The most distinctive residue of this site is a glutamate one place from the end of the target's chain, an acidic side chain on a loop beside glycine and proline. Around it lie a strand surface of small and greasy residues and a helix offering methionine and valine. The target is a YCII-related domain-containing protein from Actinomycetota, and the binder is an antibody Fv. All structures and outcomes described here were computed, not measured.

Target sequence: MRWSVGFVAEGDPATDAVVTMDEVVELADAVAPLNGIATGGNSTRYGAQIVVEAETREEAIARGRAQFDAAVVKAGLPGYPVVREEAISEFEDMMGEP
Starting binder, heavy and light variable domains: VH: EVKLVESGGGLVQPGGSLKLSCAASGITFSKHHMSWVRQTPEKRLEWVAYINDDGSEKYYPDTVKGRFTISRDNAKNSLYLQMSSLRSEDTAMYYCARIRQFFDFYYFMDVWGAGTTVTVSS VL: DIQMTQSPSSLSASLGGKVTITCKASQDILAGLAWYQHKPGKGPRLLIQYVKRLRPDIPSRFTGSGSGRDYSFSISNLEPEDIAIYYCLQASLPLTFGGGTQLEIK

Folding the sequences together gives this model.
């Protein structure tokens, strides 16, 4: 089953460095092979949506998190804490209404 | 069936005030972020307000900041736009819209009402 | 704020033909681009989100493409119901729309 999984990482705006748009572009490049997109920038926040294959929501989040963390490292981004994680199945996404 | 219905538009003089309402049905309103967008007489679309699902976050463009206030009543499935210090350039068709956000900070508006007209003239 | 420059402002095409509308962003907007259709008396209709991802009820004759700052939207096999104003949207706050394109079919 295909899932879209998303993660948002956020630093402390008072003490952590701002993530530039160029850095988010690097994250977008890192997740592109995962059918992913990136978001954030010009703030202490960044995130990505990644497509994973899994049988359950929990498995999808765990697999997606490992791939997100690896993409963050590959993009050279600061490792800010993940503050949001969500998963939606391909079927749920097509319906558009929870 | 998802439906958004705006009301409260009308004719108002410059400097006046007006409150728009949007009634939502067919959705779990409290789970959705909402927005107001207007279409000017020149047929330009302009975003004018955003409110998150519980009403704790609100954002406005500089053109209306300080003059417009978005609010919601989740118990009544209703969205509001309080407009004050109205100007002729605020003349437009006003739409409420649902934002279907999936944690990516892209604010796509997937359901819109049919709009309510606000005319500001002296 | 991110500015969106949409072209053309109006166009006319024949039934069964194809048209292309472009939007240029003042900075990279990644996947944050949508296309809307607007007909009189109705609210705008979301056609395409994430640059090229069609909404479920939208026919495949509508297409989107682009990256970086440059985005395109096309309609093939034009039908009479396609007469509308079309807008791009960059979907990060503060949200900004392109200036719109009025499509006429002759």
């Amino acid at each position: 089953m295909r899932w879209s999984v998303g993660f948002v990482a956020e630093g402390d705006p008072a003490t952590d460095a701002v993530v530039t748009m160029d850095e988010v572009v690097e994250l977008a490049d890192a997740v592109a092979p995962l059918n992913g997109i990136a978001t954030g920038g010009n703030s202490t926040r960044y995130g990505a949506q990644i497509v994973v294959e899994a049988e359950t929501r929990e498995e999808a989040i765990a697999r997606g998190r490992a791939q997100f963390d690896a993409a963050v490292v590959k993009a050279g981004l600061p490792g800010y804490p993940v503050v949001r994680e969500e998963a939606i199945s391909e079927f749920e996404d097509m319906m558009g209404e929870p | 069936e998802v439906k958004l219905v705006e009301s409260g538009g009308g004719l108002v003089q410059p400097g006046g005030s007006l409150k728009l309402s949007c009634a939502a049905s067919g959705i779990t309103f409290s789970k959705h972020h909402m927005s107001w967008v207007r279409q000017t007489p020149e047929k330009r679309l302009e975003w004018v307000a955003y409110i998150n699902d519980d009403g704790s976050e609100k954002y406005y463009p500089d053109t209306v900041k300080g003059r417009f206030t978005i609010s919601r009543d989740n118990a009544k499935n209703s969205l509001y736009l309080q407009m004050s210090s109205l100007r002729s350039e605020d003349t437009a068709m006003y739409y409420c819209a649902r934002i279907r956000q999936f944690f990516d900070f892209y604010y796509f508006m997937d359901v819109w009402g049919a709009g309510t007209t606000v005319t500001v003239s002296s | 704020d991110i500015q969106m420059t949409q072209s053309p402002s109006s166009l006319s095409a024949s039934l069964g033909g194809k048209v292309t509308i472009t939007c240029k962003a003042s900075q990279d907007i990644l996947a944050g681009l949508a296309w809307y259709q607007h007909k009189p008396g109705k609210g705008p209709r979301l056609l395409i989100q994430y640059v090229k991802r069609l909404r479920p009820d939208i026919p495949s004759r509508f297409t989107g493409s682009g990256s970086g700052r440059d985005y395109s939207f096309s309609i093939s096999n034009l039908e009479p119901e396609d007469i509308a104003i079309y807008y791009c949207l960059q979907a990060s706050l503060p949200l900004t729309f392109g200036g719109g394109t009025q499509l006429e079919i002759k």

The prefixes H: and L: mark the binder's heavy and light chains; residues without a prefix belong to the target. Numbering runs sequentially along each chain. In the starting model, H:Arg98 formed a salt bridge with Glu97, while H:Phe102, H:Phe103, H:Phe105 and H:Tyr106, all in CDR-H3, covered the strands. Each step was compared with the template, the best design so far.

Incorporating H:p.Phe103Arg was predicted to reduce affinity sharply, so the template stayed as it was. In CDR-H3, H:Phe103 had lain against Gly6, Gln49 and Glu86. The arginine could not be placed reliably in the model. Its positive charge might have suited Glu86, but that apparently did not make up for the lost aromatic surface.

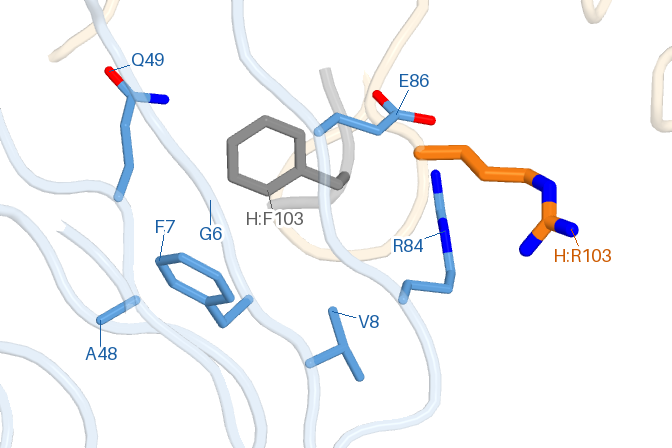
The H:p.Phe103Arg substitution laid onto the earlier design's pose, with the old side chain in gray, the new one in orange, and target residues including Gly6, Gln49 and Glu86 in blue. Each close-up shows one of several predicted models, with close polar atoms joined by dashes; only those that persist from model to model count as bonds in the text.

Variant H:p.His32Phe was annotated as affinity-preserving, again a prediction, and the template kept its histidine. H:His32, in CDR-H1, had only grazed Glu97 and Pro98, whereas the phenylalanine rested against Pro98, a sensible pairing of nonpolar groups. Elsewhere, L:Asp28 gained contact with Met21 and H:Phe102 lost Ser4. The better local contact perhaps counted for little overall.

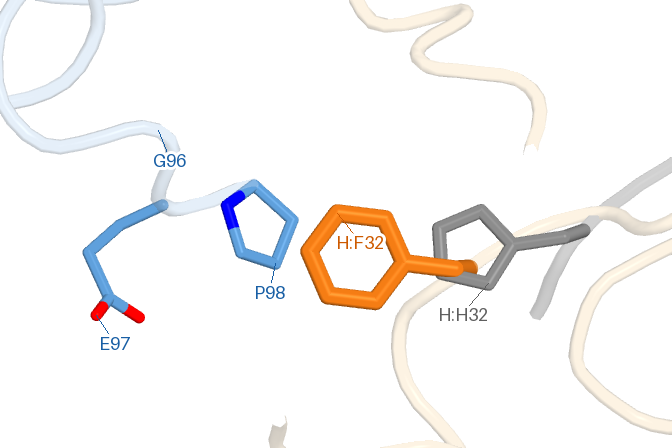
The H:p.His32Phe substitution near Gly96, Glu97 and Pro98.

The L:p.Asp28Leu + L:p.Arg53Lys variant was predicted to be a stronger binder than the template, and it became the new template. In CDR-L1, L:Asp28 had brushed Val25; the leucine settled on Met21, exchanging a charge for a greasy side chain beside a greasy partner. In CDR-L2, L:Arg53 had skimmed Gln49, while the lysine formed a salt bridge with Asp93. Both changes make chemical sense, but the pair was tested together, so neither can claim the gain.

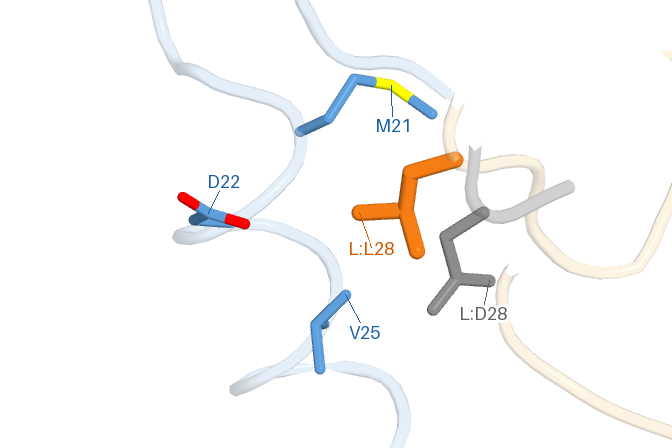
The L:p.Asp28Leu substitution near Met21, Asp22 and Val25.

The H:p.Lys31Arg + H:p.His32Phe + H:p.Gln101Gly + L:p.Val51Ile variant, modelled in complex with the target, was seemingly a stronger binder, and all four substitutions were carried forward. Their direct contacts were slight. H:Lys31 had made no lasting contact, and H:Arg31 just reached Glu97 and Pro98; H:Phe32 skimmed Gly96 and Glu97, much as the histidine had skimmed Glu97. H:Gly101 lightly touched Glu86, which H:Gln101 had not, and L:51 made no lasting contact in either form. The larger change was in H:Phe102, which left Ser4, Ala87 and Ile88 for Gly6, Thr39 and Ala48. Flexible glycine next door may have helped it move, but the step cannot separate the four.

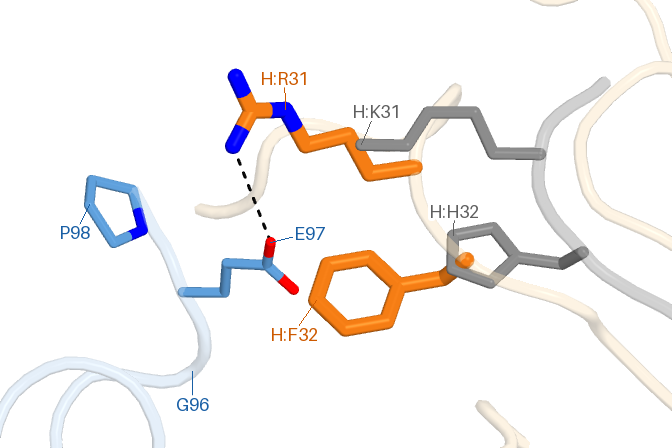
The H:p.Lys31Arg and H:p.His32Phe substitutions near Gly96, Glu97 and Pro98.

L:p.Leu30Val rendered the binder less potent at binding the target, by prediction, and was not kept. From CDR-L1, L:Leu30 had touched Met21, Val24 and Thr39; the valine held only Val24. H:Tyr106 gained a side-chain hydrogen bond to the backbone of Ala38, but L:Arg55 lost its salt bridge with Asp93. The simplest inference is that valine, though still greasy, was too short to span the same surface.

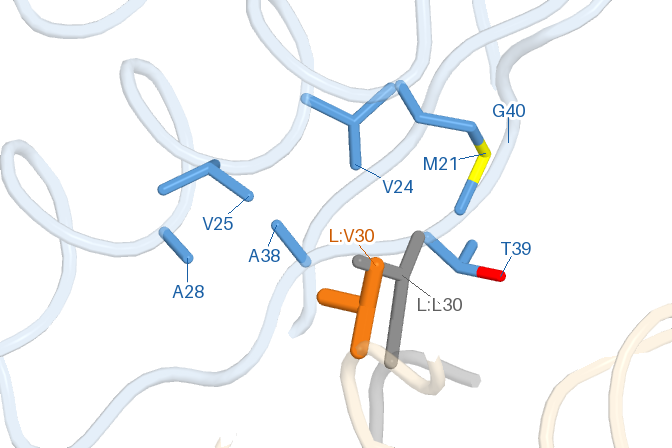
The L:p.Leu30Val substitution near Met21, Val24 and Thr39.

The predicted effect of H:p.Phe103Ile + H:p.Tyr106Arg + L:p.Leu28Ile + L:p.Tyr50His on binding was strongly negative, and the template was unchanged. There, H:Phe103 had covered Gly6, Val8, Arg84, Glu85 and Glu86; H:Tyr106 had hydrogen-bonded to Thr39 and lain against it; L:Leu28 had met Met21; and L:Tyr50, in CDR-L2, had met Ile37. None of the four replacements could be placed with confidence. Removing two aromatic rings from CDR-H3 probably hurt, though the blame cannot be divided.

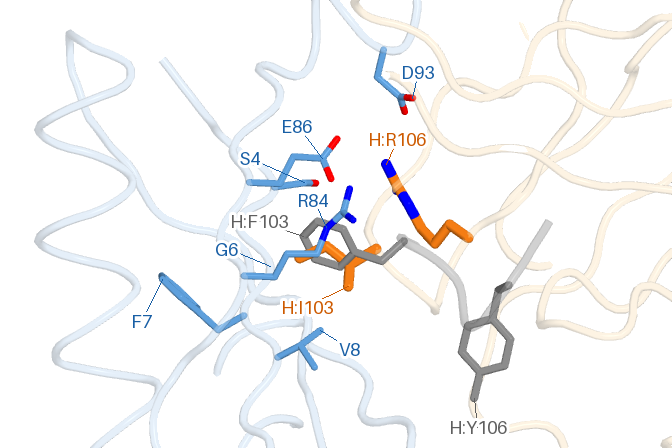
The H:p.Phe103Ile and H:p.Tyr106Arg substitutions near Gly6, Val8, Arg84 and Glu86.

Incorporating H:p.Tyr106Thr + L:p.Leu30Thr was predicted to reduce affinity greatly, and the template was retained. H:Tyr106 had held Thr39 by a hydrogen bond and by contact, but the threonine made no lasting contact. L:Thr30 kept Val24 and lost Met21 and Thr39. The whole binder also shifted in the model, which blurs the comparison. Both new side chains are smaller, a likely common cause, but their shares of the loss remained unknown.

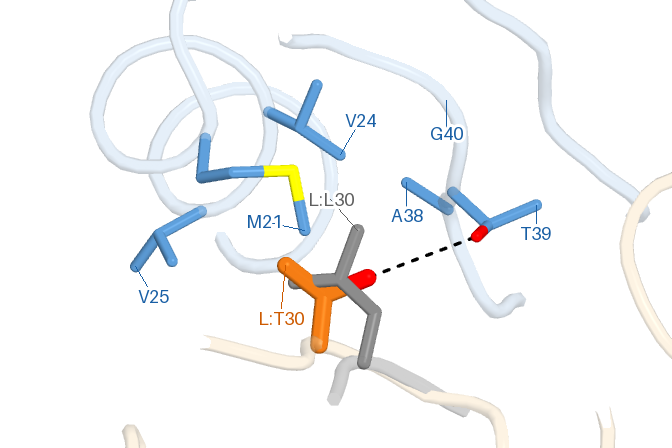
The L:p.Leu30Thr substitution near Met21, Val24 and Thr39.

Variant H:p.Phe102Trp + L:p.Arg55His was annotated as strongly affinity-lowering, on computed evidence, and was set aside. H:Phe102 had sat among Gly6, Thr39, Gly47, Ala48 and Gln49. The tryptophan kept only Gln49 of these and lay instead against Ser4, Val5, Glu86, Ala87 and Ile88. In CDR-L2, L:Arg55 had paired with Asp93, and the histidine made no lasting contact. The binder shifted, with H:Phe105 trading Gly40 and Arg45 for Gly47 and Ala48, and H:Tyr106 gaining Ile37. Tryptophan may be too bulky for the phenylalanine's place, but the lost salt bridge could also have contributed.

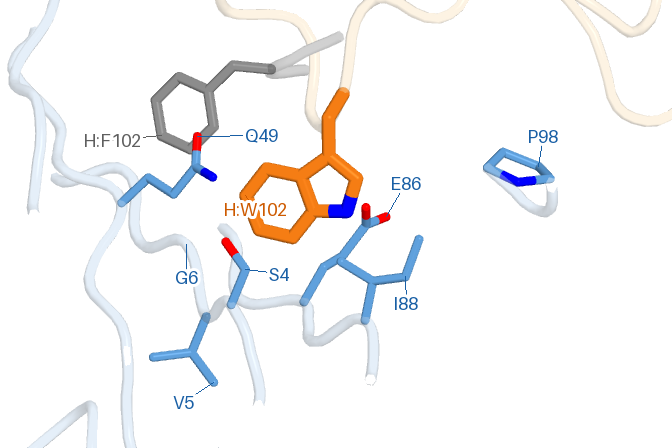
The H:p.Phe102Trp substitution near Ser4, Gly6, Gln49, Glu86 and Ile88.

The H:p.Ile27Asn + H:p.Gly101His + H:p.Tyr106Trp + L:p.Arg55His variant was predicted to be a much weaker binder than the template, which therefore stood. H:Ile27, in CDR-H1, had no lasting contact to lose, and H:Gly101 only a light touch on Glu86. H:Tyr106 had its hydrogen bond and contact with Thr39, and L:Arg55 its salt bridge with Asp93. No replacement was placed reliably. The last two sites had more to lose, but the step does not show which mattered.

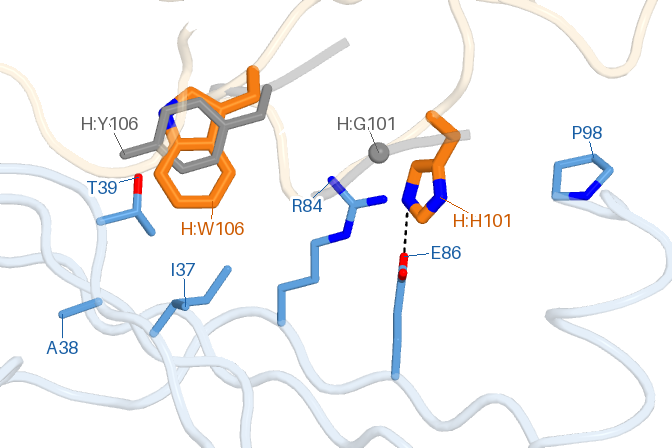
The H:p.Tyr106Trp and H:p.Gly101His substitutions near Ala38, Thr39 and Glu86.

The H:p.Tyr106Thr variant, modelled in complex with the target, was seemingly a far weaker binder, so the tyrosine remained. This substitution had appeared earlier with a light-chain change; here it stood alone. The hydrogen bond and contact with Thr39 were replaced by a side chain whose position could not be trusted. Threonine keeps a hydroxyl but lacks the ring and the length, so polarity alone was probably not enough.

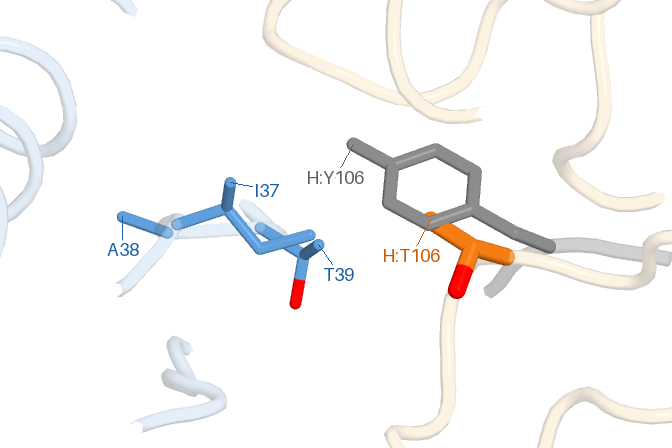
The H:p.Tyr106Thr substitution near Ile37, Ala38 and Thr39.

H:p.Ile99Leu rendered the binder more potent at binding the target, by prediction, and it joined the template. Neither side chain at this CDR-H3 position made a lasting contact with the target. The listed changes were losses: H:Phe103 left Gly6, and H:Asp104 gave up a salt bridge with Arg84. The contacts therefore do not explain the gain.

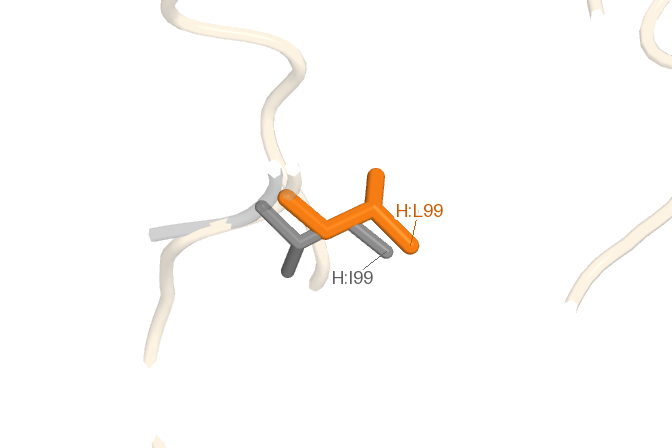
The H:p.Ile99Leu substitution, with no target residue close enough to be drawn.

The predicted effect of L:p.Ala91Ser on binding was neutral, and the alanine was kept. This CDR-L3 position had no lasting contact before or after. Elsewhere, H:Tyr106 gained Ile37 and a side-chain hydrogen bond to the backbone of Ala38, while H:Arg98 lost one to the backbone of Gly96 and H:Phe102 lost Gly47. These gains and losses may simply have balanced.

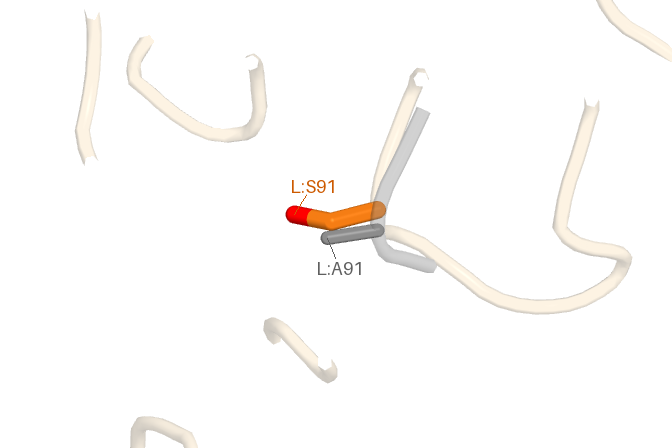
The L:p.Ala91Ser substitution, with no target residue close enough to be drawn.

Incorporating L:p.Pro56His was predicted to boost affinity, and the histidine entered the template. Proline and histidine alike rested on Met94 from CDR-L2. Farther off, H:Arg31 gained a salt bridge with Glu97, a natural match of charges. Against that, H:Arg98 lost its hydrogen bond to the backbone of Gly96, H:Phe102 lost Gly47, and L:Arg55 lost its salt bridge with Asp93. With such a mixed balance, the contacts do not settle why the design improved.

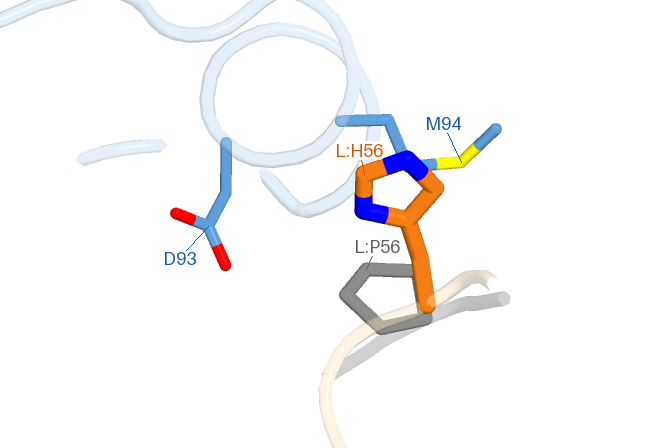
The L:p.Pro56His substitution near Asp93 and Met94.

Variant H:p.Phe102Ala was annotated as strongly affinity-lowering, a computed verdict, and the template kept its phenylalanine. H:Phe102 had touched Gly6, Thr39, Ala48 and Gln49; the alanine reached only Ile88. The binder shifted: H:Phe103 gained Gly6 and H:Phe105 gained Gly47 and Ala48, but H:Phe32 lost Pro98, and H:Arg100 lost Gly96 and its hydrogen bond to the backbone of Glu97. Alanine was probably too small to anchor the loop.

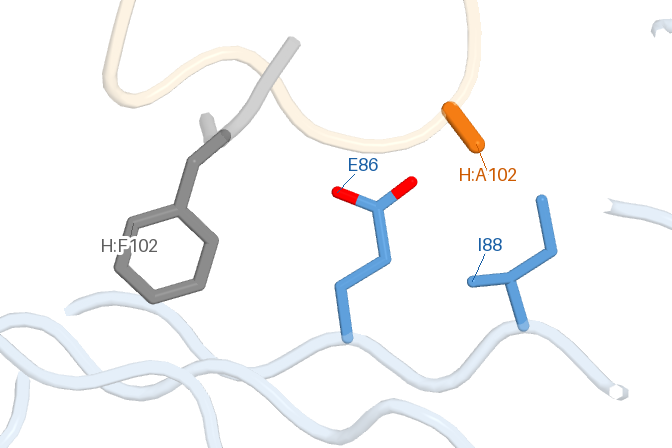
The H:p.Phe102Ala substitution near Glu86 and Ile88, with the old binder laid onto the new pose.

The H:p.Phe103Trp variant was predicted to be a much weaker binder than the template and was not adopted. H:Phe103 had covered Val8, Arg84, Glu85 and Glu86, whereas the tryptophan met only Gln49. In the shifted model, H:Asp104 gained a salt bridge with Arg84, H:Phe105 gained Ala48 and H:Tyr106 gained Ile37. However, H:Arg31 lost both Glu97 and Pro98, and H:Phe32 lost Pro98. Tryptophan is aromatic too, so its extra bulk is the likelier problem.

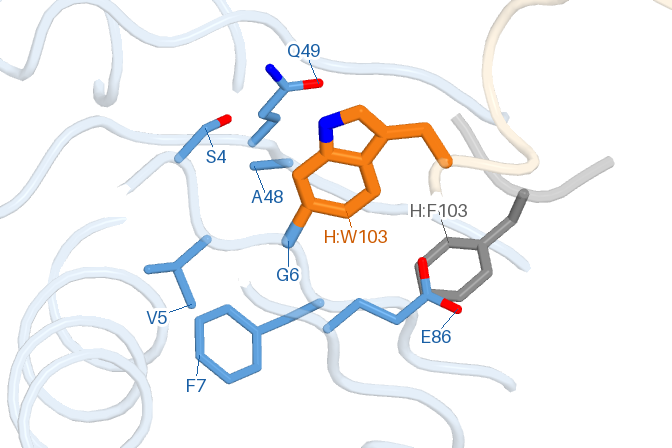
The H:p.Phe103Trp substitution near Gly6, Ala48, Gln49 and Glu86.

The overall best was the design that gained L:p.Pro56His, predicted to be far stronger than the starting binder. It also carried H:p.Lys31Arg, H:p.His32Phe, H:p.Ile99Leu, H:p.Gln101Gly, L:p.Asp28Leu, L:p.Val51Ile and L:p.Arg53Lys.

Final binder, heavy and light variable domains: VH: EVKLVESGGGLVQPGGSLKLSCAASGITFSRFHMSWVRQTPEKRLEWVAYINDDGSEKYYPDTVKGRFTISRDNAKNSLYLQMSSLRSEDTAMYYCARLRGFFDFYYFMDVWGAGTTVTVSS VL: DIQMTQSPSSLSASLGGKVTITCKASQLILAGLAWYQHKPGKGPRLLIQYIKKLRHDIPSRFTGSGSGRDYSFSISNLEPEDIAIYYCLQASLPLTFGGGTQLEIK

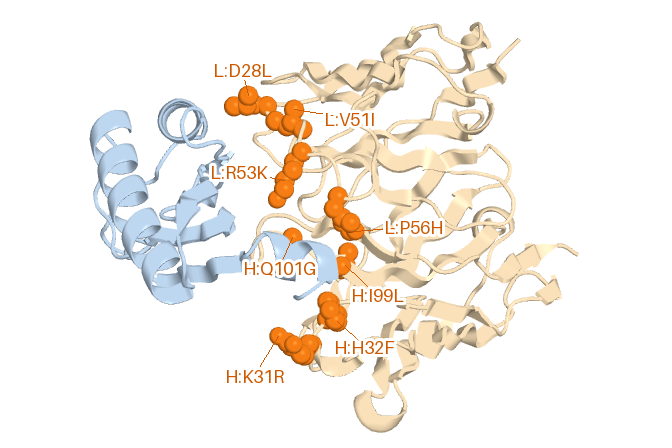
The whole final complex, with the target in pale blue, the binder in pale orange, and the side chains that differ from the start as orange spheres.

For this target, the predictions favored a CDR-H3 rich in aromatic residues. Phenylalanine was favored at H:102, over the small residues of the strands, where alanine alone was much worse and tryptophan failed alongside another change. It was also favored at H:103, where arginine and tryptophan each failed alone and isoleucine failed in company. Tyrosine was favored at H:106, beside Thr39: threonine failed alone, while arginine and tryptophan failed only in combinations. H:Phe105 stayed in contact with the strands but was never varied.

On the light chain, the predictions favored a long, greasy side chain at L:30, against Met21 and Val24; valine was worse alone, and threonine failed in a pair. Leucine at L:28 suits Met21, though its benefit was never isolated. Histidine at L:56 was favored for reasons the contacts leave open.

At the acidic end of the target, arginine at H:31 and H:100 suits Glu97 and Asp93, and phenylalanine at H:32 suits Pro98, though on its own that last change was neutral. The changes to avoid, on these predictions, are shrinking, enlarging or charging the central aromatic residues, with the doubt that remains wherever substitutions were tested together.